Nanobody variants against a bacterial DUF4160 domain-containing protein

The target is a bacterial DUF4160 domain-containing protein: MPTFADIGPYKLFFYSAEGNEPPHIHVRRDRATAKFWLDPVRIATSRRFTDSDLRALQKLVEENEVEIMEAWNDYFVD

The starting nanobody, numbered sequentially rather than by an antibody scheme: EVQLVESGGGLVQPGRSLTLSCAASGFTVDDKLMTWYRQAPGKQRELVAFIFLDLIYYADSVKGRFTISRDNAKNSIYLQMNSLRPEDTALYYCAAGLFSRPQGRKSRTYWGQGTQVTVSS

Computed backbone of the complex, before any changes:
């Protein structure tokens, strides 16, 4: 499970088995989970995050989209 | 040039309060992940709190006693520390940005120099 970043209880990561999907990133905090597609950033699924949390998390992913896409490509492309 | 300058530390008795400030220059704090860390002598650095837009987190050891806030007009973040305990003694740092692995680019996390908080009788 490649990790992109950790901040406090939040983990931003990829599942290694999902390399044939469109680029995306998962966010987890305890039992709360979300998946965001990239290019452009948009929510795919979520569980147990509030709408306010999701808006902030989407913005966080947007601010880091270039770095996240680079990490995706490093893990799955080539 | 990005700079973060912490202030407001000092020596206080247990049960008292302090307010730490972190003034930022070279970027605006309003849409940046801003974090307070602390490190006591001989211990690992630990996350205390962060703020990003409406997203706020506190470590369990400080939850209910500490409050992080942001003042966009002063381009600063604050840490209000109430009911201070000796175990809160540490050098407190502010940081800006999400820590990630470099991918052929410079790190995007910036750190201040820290401000000392000492809680003792």
């Amino acid at each position: 499970m490649p990790t992109f970043a950790d901040i406090g209880p939040y983990k931003l990561f990829f599942y290694s088995a999902e390399g044939n999907e469109p680029p995306h990133i998962h966010v987890r905090r305890d039992r709360a989970t979300a998946k965001f597609w990239l290019d452009p950033v948009r929510i795919a699924t979520s569980r147990r995050f509030t709408d306010s949390d999701l808006r902030a998390l989407q913005k966080l992913v947007e601010e880091n989209e270039v770095e996240i896409m680079e990490a995706w490509n490093d893990y799955f492309v080539d | 040039e990005v700079q973060l300058v912490e202030s407001g530390g000092g020596l206080v008795q247990p049960g008292r309060s302090l307010t730490l400030s972190c003034a930022a220059s070279g970027f605006t704090v309003d849409d940046k992940l801003m974090t307070w860390y602390r490190q006591a002598p001989g211990k690992q650095r630990e996350l205390v709190a962060f703020i990003f837009l409406d997203l706020i987190y506190y470590a369990d050891s400080v939850k209910g006693r500490f409050t992080i806030s942001r003042d966009n007009a002063k381009n600063s973040i604050y840490l209000q520390m109430n009911s201070l305990r000796p175990e809160d003694t540490a050098l407190y740092y502010c940081a800006a940005g999400l820590f990630s692995r470099p991918q052929g680019r410079k790190s995007r996390t910036y750190w201040g120099q820290g401000t000392q908080v000492t809680v003792s009788s």

All structures and binding outcomes here are computed predictions, untested by experiment.

Q: The binder's Pro102, in CDR3, makes no lasting contact with the target. Does tyrosine in place of Pro102 affect binding?

A: It seems to: predicted binding improves, and this design becomes the running best. Tyr102 lies against the target's Phe4 and Ala71, so its ring probably covers nonpolar surface that proline leaves unused.

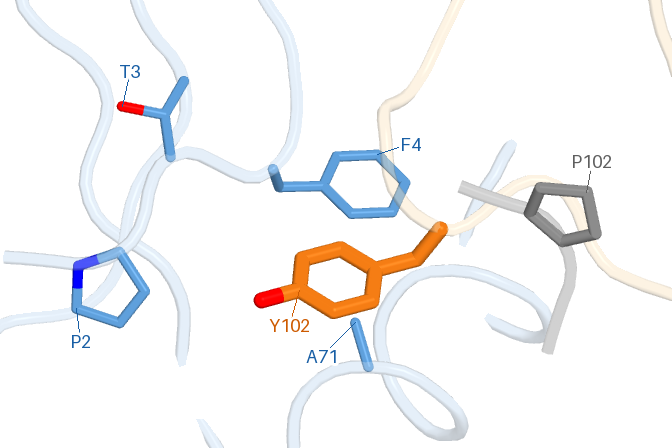
Tyrosine (new, orange) in place of Pro102 (old, gray, overlaid on the new pose), with target Pro2, Thr3, Phe4 and Ala71 in blue. In every panel, a dashed line is a polar contact in that particular model; some don't hold up in repeat predictions, and the text doesn't count them.

Q: The binder's Phe50, in CDR2, rests on the target's Ile7 and Tyr10. Would tryptophan in its place bind any differently from the running best?

A: Yes, far more weakly in the prediction, so Phe50 stays. Tryptophan meets the same two residues, but the binder's framework residue Leu47 loses touch with target Ile7. The larger ring may crowd a closely fitted patch.

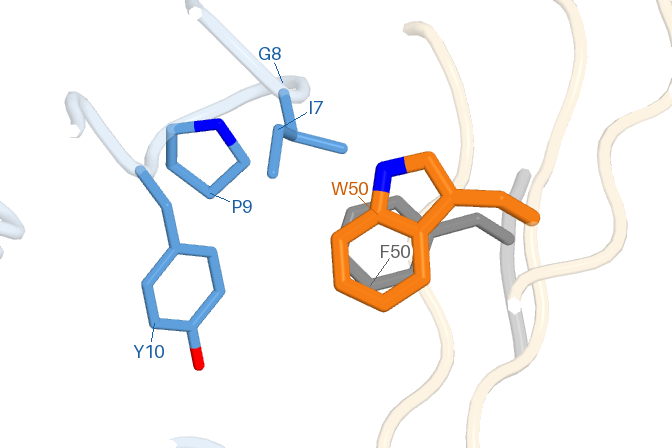
Tryptophan in place of Phe50, with target Ile7, Gly8, Pro9 and Tyr10.

Q: The binder's Arg101, in CDR3, touches target Thr3 and forms a backbone-to-backbone hydrogen bond with target Phe4. Could isoleucine in place of Arg101 boost affinity?

A: No, predicted binding stays about level, and the edit is not kept. Isoleucine preserves both contacts, which likely explains the tie: a bond between backbones does not require an arginine side chain.

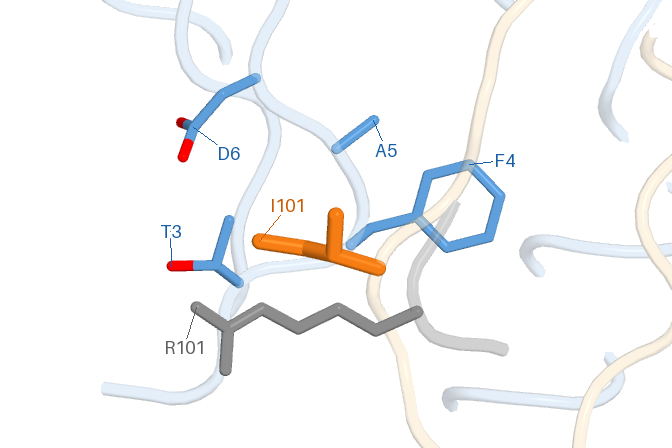
Isoleucine in place of Arg101, with target Thr3, Phe4, Ala5 and Asp6.

Q: The binder's Leu33, in CDR1, contacts target Ile7 and Leu60, while its Phe50 contacts target Ile7 and Tyr10. Gain, loss or no change from lysine in place of Leu33 with methionine in place of Phe50?

A: A large predicted loss, and neither edit is kept. The binder cannot be placed reliably on the target, so its new contacts are unknown. Burying a charge among hydrophobic residues and removing an aromatic ring could both be costly, but their effects cannot be separated.

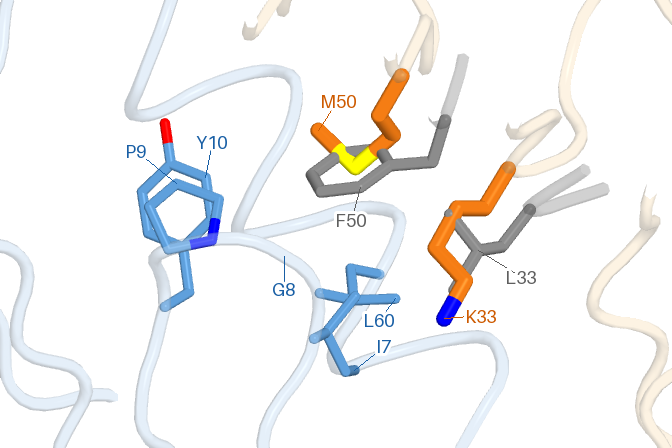
Lysine in place of Leu33 and methionine in place of Phe50, with target Ile7, Tyr10 and Leu60.

Q: The binder's Tyr57, in CDR2, sits against Gly8 and Pro9 in a target loop. Would a design with methionine in place of Tyr57 outcompete the running best?

A: No, it is predicted to lose, so Tyr57 remains. Methionine touches target Pro9 but no longer Gly8. A slender, flexible chain may cover this loop less well than a broader side chain.

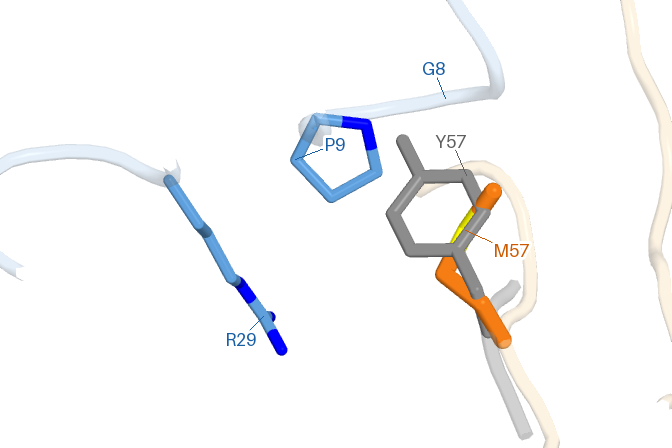
Methionine in place of Tyr57, with target Gly8, Pro9 and Arg29.

Q: The binder's Phe52, in CDR2, meets Ala56, Lys59 and Leu60 on a target helix. With isoleucine in its place, would binding get stronger?

A: Yes, predicted binding gets much stronger, making this the running best. Ile52 retains target Lys59 and Leu60. The binder's Asp31 now contacts that lysine and forms a salt bridge with it, and the binder's Leu98 reaches target Leu60. Removing the bulky ring plausibly lets the neighbouring loops settle against the helix.

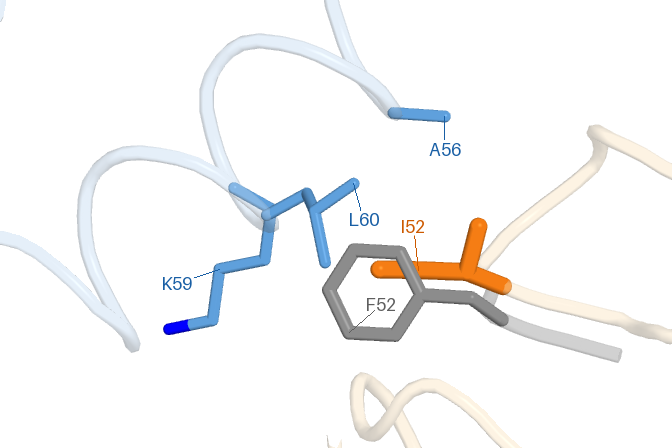
Isoleucine in place of Phe52, with target Ala56, Lys59 and Leu60.

Q: The binder's Ile52 touches target Lys59 and Leu60. Its Arg101 contacts target Thr3, bonds to the Phe4 backbone and pairs with Asp6, while lying near the like charge of target Lys11. Does alanine in place of Ile52 with leucine in place of Arg101 affect binding?

A: It seems to: modelled binding weakens, and both edits are dropped. Ala52 only grazes target Ala56, and Leu101 keeps just the backbone bond. The binder's Tyr102 gains packing and a hydrogen bond with target Tyr75, but the packing and salt bridge lost at the edited sites probably outweigh that.

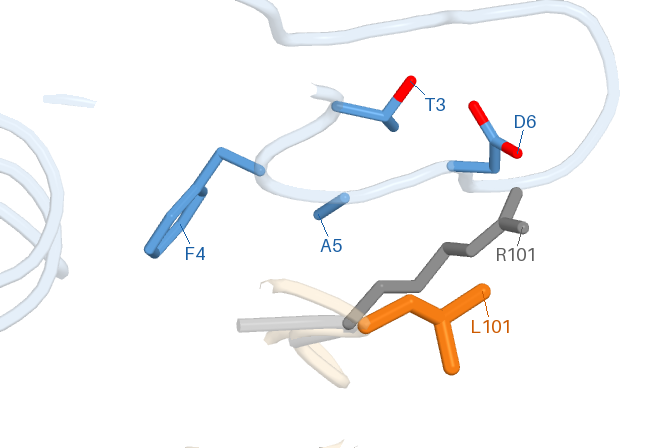
Leucine in place of Arg101, with target Thr3, Phe4, Ala5 and Asp6.

Q: The binder again starts with Ile52 on the target helix and Arg101 beside target Thr3, Phe4 and Asp6. Would glutamine in place of Ile52 with methionine in place of Arg101 bind any differently?

A: Yes, it is predicted to bind more weakly, so the running best stands. Gln52 touches target Leu60 and hydrogen-bonds to Glu63 but leaves Lys59. Met101 merely brushes target Phe4, without the backbone bond or salt bridge. Either edit could contribute to the loss.

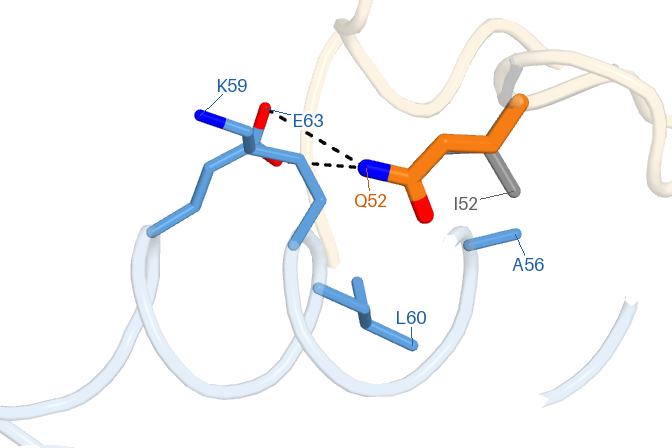
Glutamine in place of Ile52, with target Ala56, Lys59, Leu60 and Glu63.

Q: The binder's Leu33 and Phe50 share target Ile7 and also touch target Leu60 and Tyr10, respectively. Could tryptophan in place of Leu33 with methionine in place of Phe50 boost affinity?

A: No, predicted binding falls sharply, and the pair is discarded. Trp33 spreads across target Ile7, Tyr10, Ala56, Leu57 and Leu60 and hydrogen-bonds to the Ala56 backbone, while Met50 keeps phenylalanine's partners. The binder's Leu47 loses target Ile7, and its Ile52 trades target Leu60 for Ala56. Despite the added contacts, the pair may distort the fit around it.

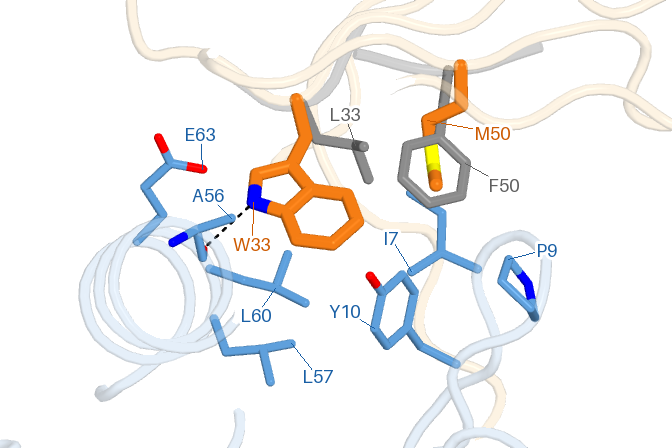
Tryptophan in place of Leu33 and methionine in place of Phe50, with target Ile7, Tyr10, Ala56, Leu57 and Leu60.

Q: In CDR3, the binder's Ser100 touches target Phe4 and hydrogen-bonds to its backbone, while the binder's Thr109 has no stable target contact. Gain, loss or no change from isoleucine in place of Ser100 with valine in place of Thr109?

A: A predicted gain, and both edits join the running best. Ile100 gives up the hydrogen bond but lies against target Phe4 and Glu67, while Val109 stays disengaged. The binder's Lys32 also settles on target Glu63, and its Arg101 on target Ala5 and Asp6. Fuller packing is a plausible cause, though neither edit is tested alone.

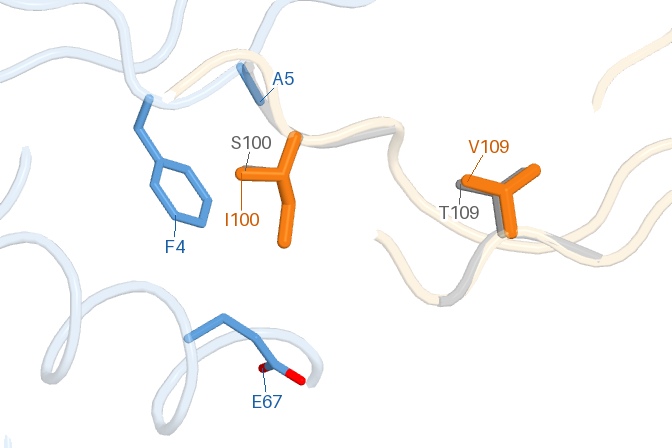
Isoleucine in place of Ser100 and valine in place of Thr109, with target Phe4, Ala5 and Glu67.

Q: The binder's Arg108, in CDR3, forms a salt bridge with target Glu67. Would a design with glutamine in place of Arg108 outcompete the running best?

A: Plausibly not; they look evenly matched in the prediction, and Arg108 stays. Glutamine holds no regular contact with the target, suggesting that the bridge adds little, as is common for charge pairs exposed to water.

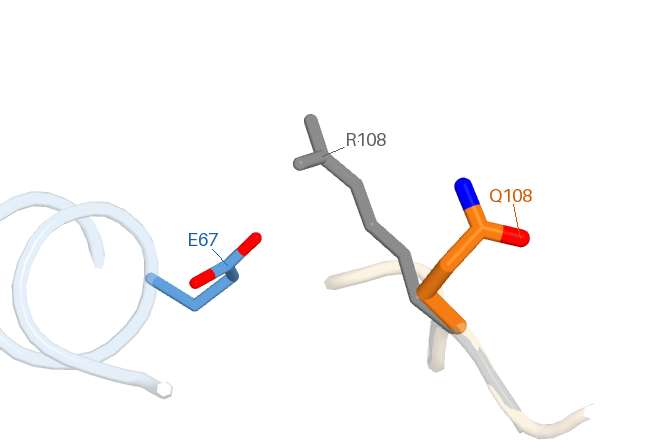
Glutamine in place of Arg108, with target Glu67.

Q: The binder's Ile52 touches target Lys59 and Leu60. Its Arg105, in CDR3, rests on target Glu70, bonds to that residue's backbone and pairs with target Asp74. With glutamine in place of Ile52 and isoleucine in place of Arg105, would binding get stronger?

A: No, computed binding stays about the same, and neither edit is kept. Gln52 again touches target Leu60 and bonds to Glu63, while the binder's Lys32 loses its packing and salt bridge with that glutamate. Ile105 lies along target Glu67, Glu70 and Ala71. Gains and losses may cancel.

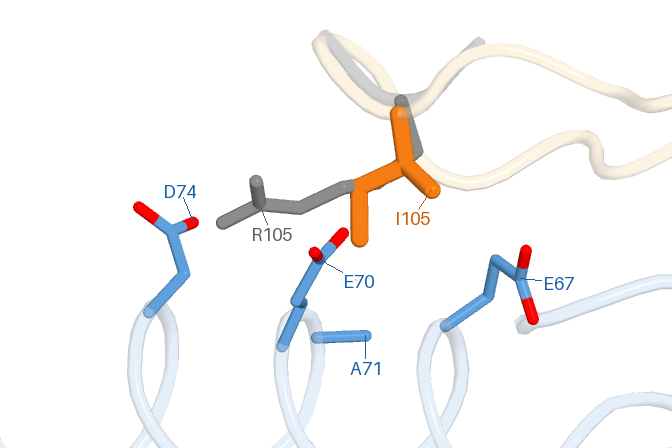
Isoleucine in place of Arg105, with target Glu67, Glu70, Ala71 and Asp74.

Q: The binder's Phe99, in CDR3, only skims target Ala5 and Asp6. Its Arg101 contacts both, pairing with Asp6 and bonding to the target's Phe4 backbone. Does leucine in place of Phe99 with isoleucine in place of Arg101 affect binding?

A: It doesn't appear to in the prediction, so the running best is unchanged. Leu99 is just as peripheral, and Ile101 touches target Thr3 and keeps the backbone bond. That bond may matter more than the lost salt bridge.

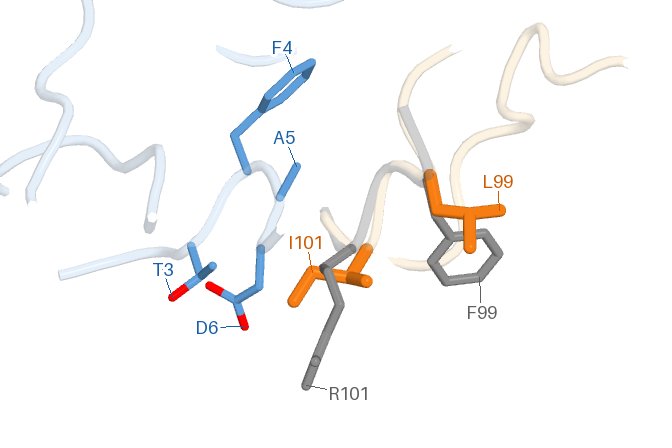
Leucine in place of Phe99 and isoleucine in place of Arg101, with target Thr3 through Asp6.

Q: The binder's Ile52 meets target Lys59 and Leu60, and its Arg105 engages target Glu70 and Asp74. Would leucine in place of Ile52 with serine in place of Arg105 bind any differently?

A: No, predicted binding is essentially the same, and the edits are set aside. Leu52 rests on target Ala56 and Leu60, while Ser105 scarcely reaches target Ala71. Unless the edits offset each other, leucine is a fair substitute and the arginine's contacts are dispensable.

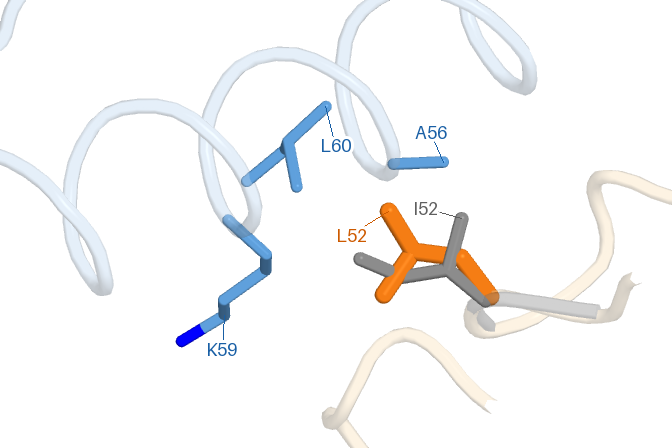
Leucine in place of Ile52, with target Ala56, Lys59 and Leu60.

Q: The binder's Asp54, in CDR2, makes only glancing contact with target Ser52. Could leucine in place of Asp54 boost affinity?

A: No, binding is expected to stay level, and Asp54 remains. Leucine gets no more purchase on that serine, probably because the position lies at the rim. Nearby, the binder's Tyr57 gains target Gly8 and its Leu53 loses target Lys59.

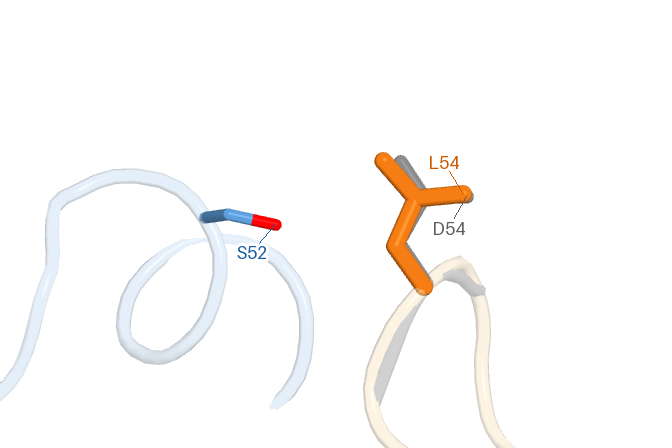
Leucine in place of Asp54, with target Ser52.

Q: The binder's Arg101, now next to Ile100, bonds to the backbone of target Phe4, touches Ala5 and pairs with Asp6. Gain, loss or no change from isoleucine in place of Arg101 alone?

A: No appreciable predicted change, so arginine stays. Ile101 once more touches target Thr3 and preserves the backbone bond, supporting the inference that this position needs no positive charge.

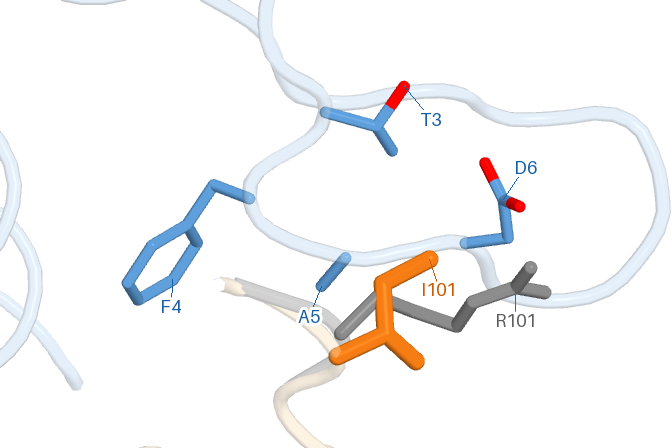
Isoleucine in place of Arg101, with target Thr3, Phe4, Ala5 and Asp6.

Q: The binder's Leu55, in CDR2, nestles among target Tyr10, Ala56 and Leu57. Would a design with tyrosine in place of Leu55 outcompete the running best?

A: No, it is predicted to lose, and Leu55 is retained. Tyr55 hydrogen-bonds to target Tyr10 and Arg29 and touches Tyr10, Asp53 and Ala56, but not Leu57. The binder's Lys32 and Leu53 also lose packing against target Glu63 and Ala56, respectively. The new hydrogen bonds apparently do not repay a poorer nonpolar fit.

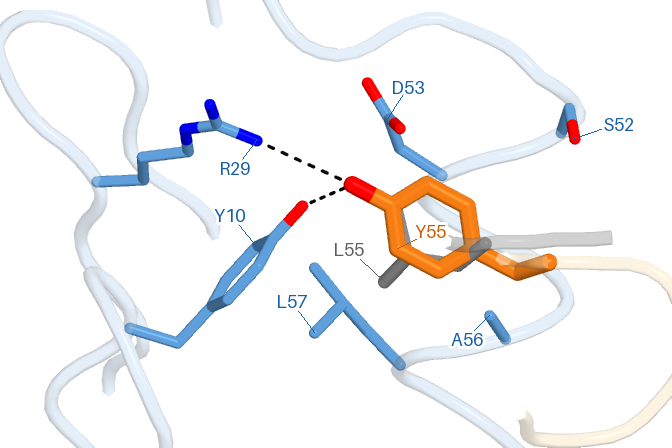
Tyrosine in place of Leu55, with target Tyr10, Arg29, Asp53, Ala56 and Leu57.

Q: The binder's Tyr57 now rests only on target Pro9. With leucine in its place, would binding get stronger?

A: No, modelled binding stays about the same, and the edit is not kept. The leucine touches target Pro9 and Tyr10. A branched side chain seems able to stand in for the ring where methionine, in an earlier design, falls short.

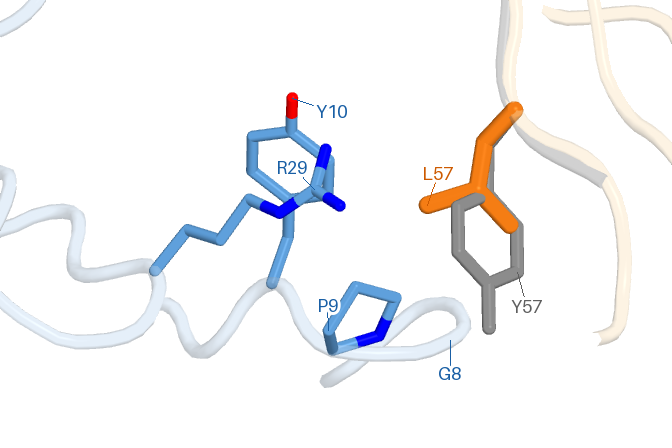
Leucine in place of Tyr57, with target Gly8, Pro9, Tyr10 and Arg29.

The best design overall carries isoleucine in place of Phe52, isoleucine in place of Ser100, tyrosine in place of Pro102 and valine in place of Thr109. It has a confidently modelled interface and is predicted to bind far better than the start.

Its sequence: EVQLVESGGGLVQPGRSLTLSCAASGFTVDDKLMTWYRQAPGKQRELVAFIILDLIYYADSVKGRFTISRDNAKNSIYLQMNSLRPEDTALYYCAAGLFIRYQGRKSRVYWGQGTQVTVSS

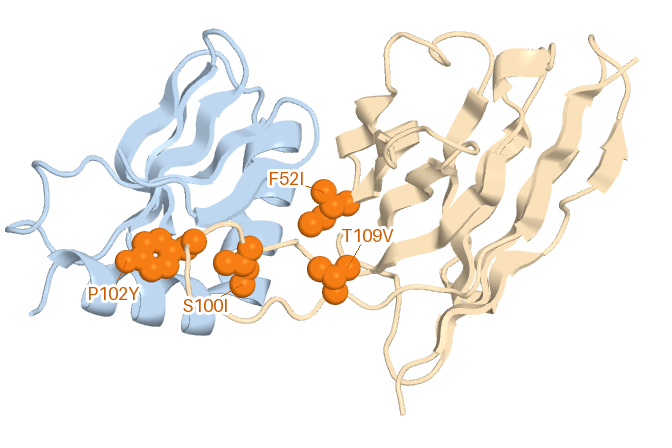
The final complex, with the target pale blue, the binder pale orange and side chains that differ from the start as orange spheres.

For this target, the predictions favor a closely fitted hydrophobic centre. The binder's Leu33, Leu47, Phe50 and Leu98 gather around target Ile7, while its Leu55 sits between target Tyr10 and the helix. Binder position 52 does well with a medium aliphatic side chain against target Leu60: isoleucine is far ahead of phenylalanine, leucine appears acceptable, and glutamine gives mixed results in paired edits. Binder position 57 takes tyrosine or leucine over target Pro9.

In CDR3, the predictions favor covering target Phe4 with tyrosine at 102 and probably isoleucine at 100, while preserving the backbone bond from 101. The salt bridges from the binder's Arg101, Arg105 and Arg108 appear less important, and leucine at the peripheral positions 54 and 99 brings no evident benefit.

They disfavor tryptophan at binder position 50, tyrosine at 55, methionine at 57, alanine at 52 paired with leucine at 101, and lysine or tryptophan at 33 paired with methionine at 50. Added bulk or hydrogen bonds are not expected to help when they cost neighbouring residues their fit.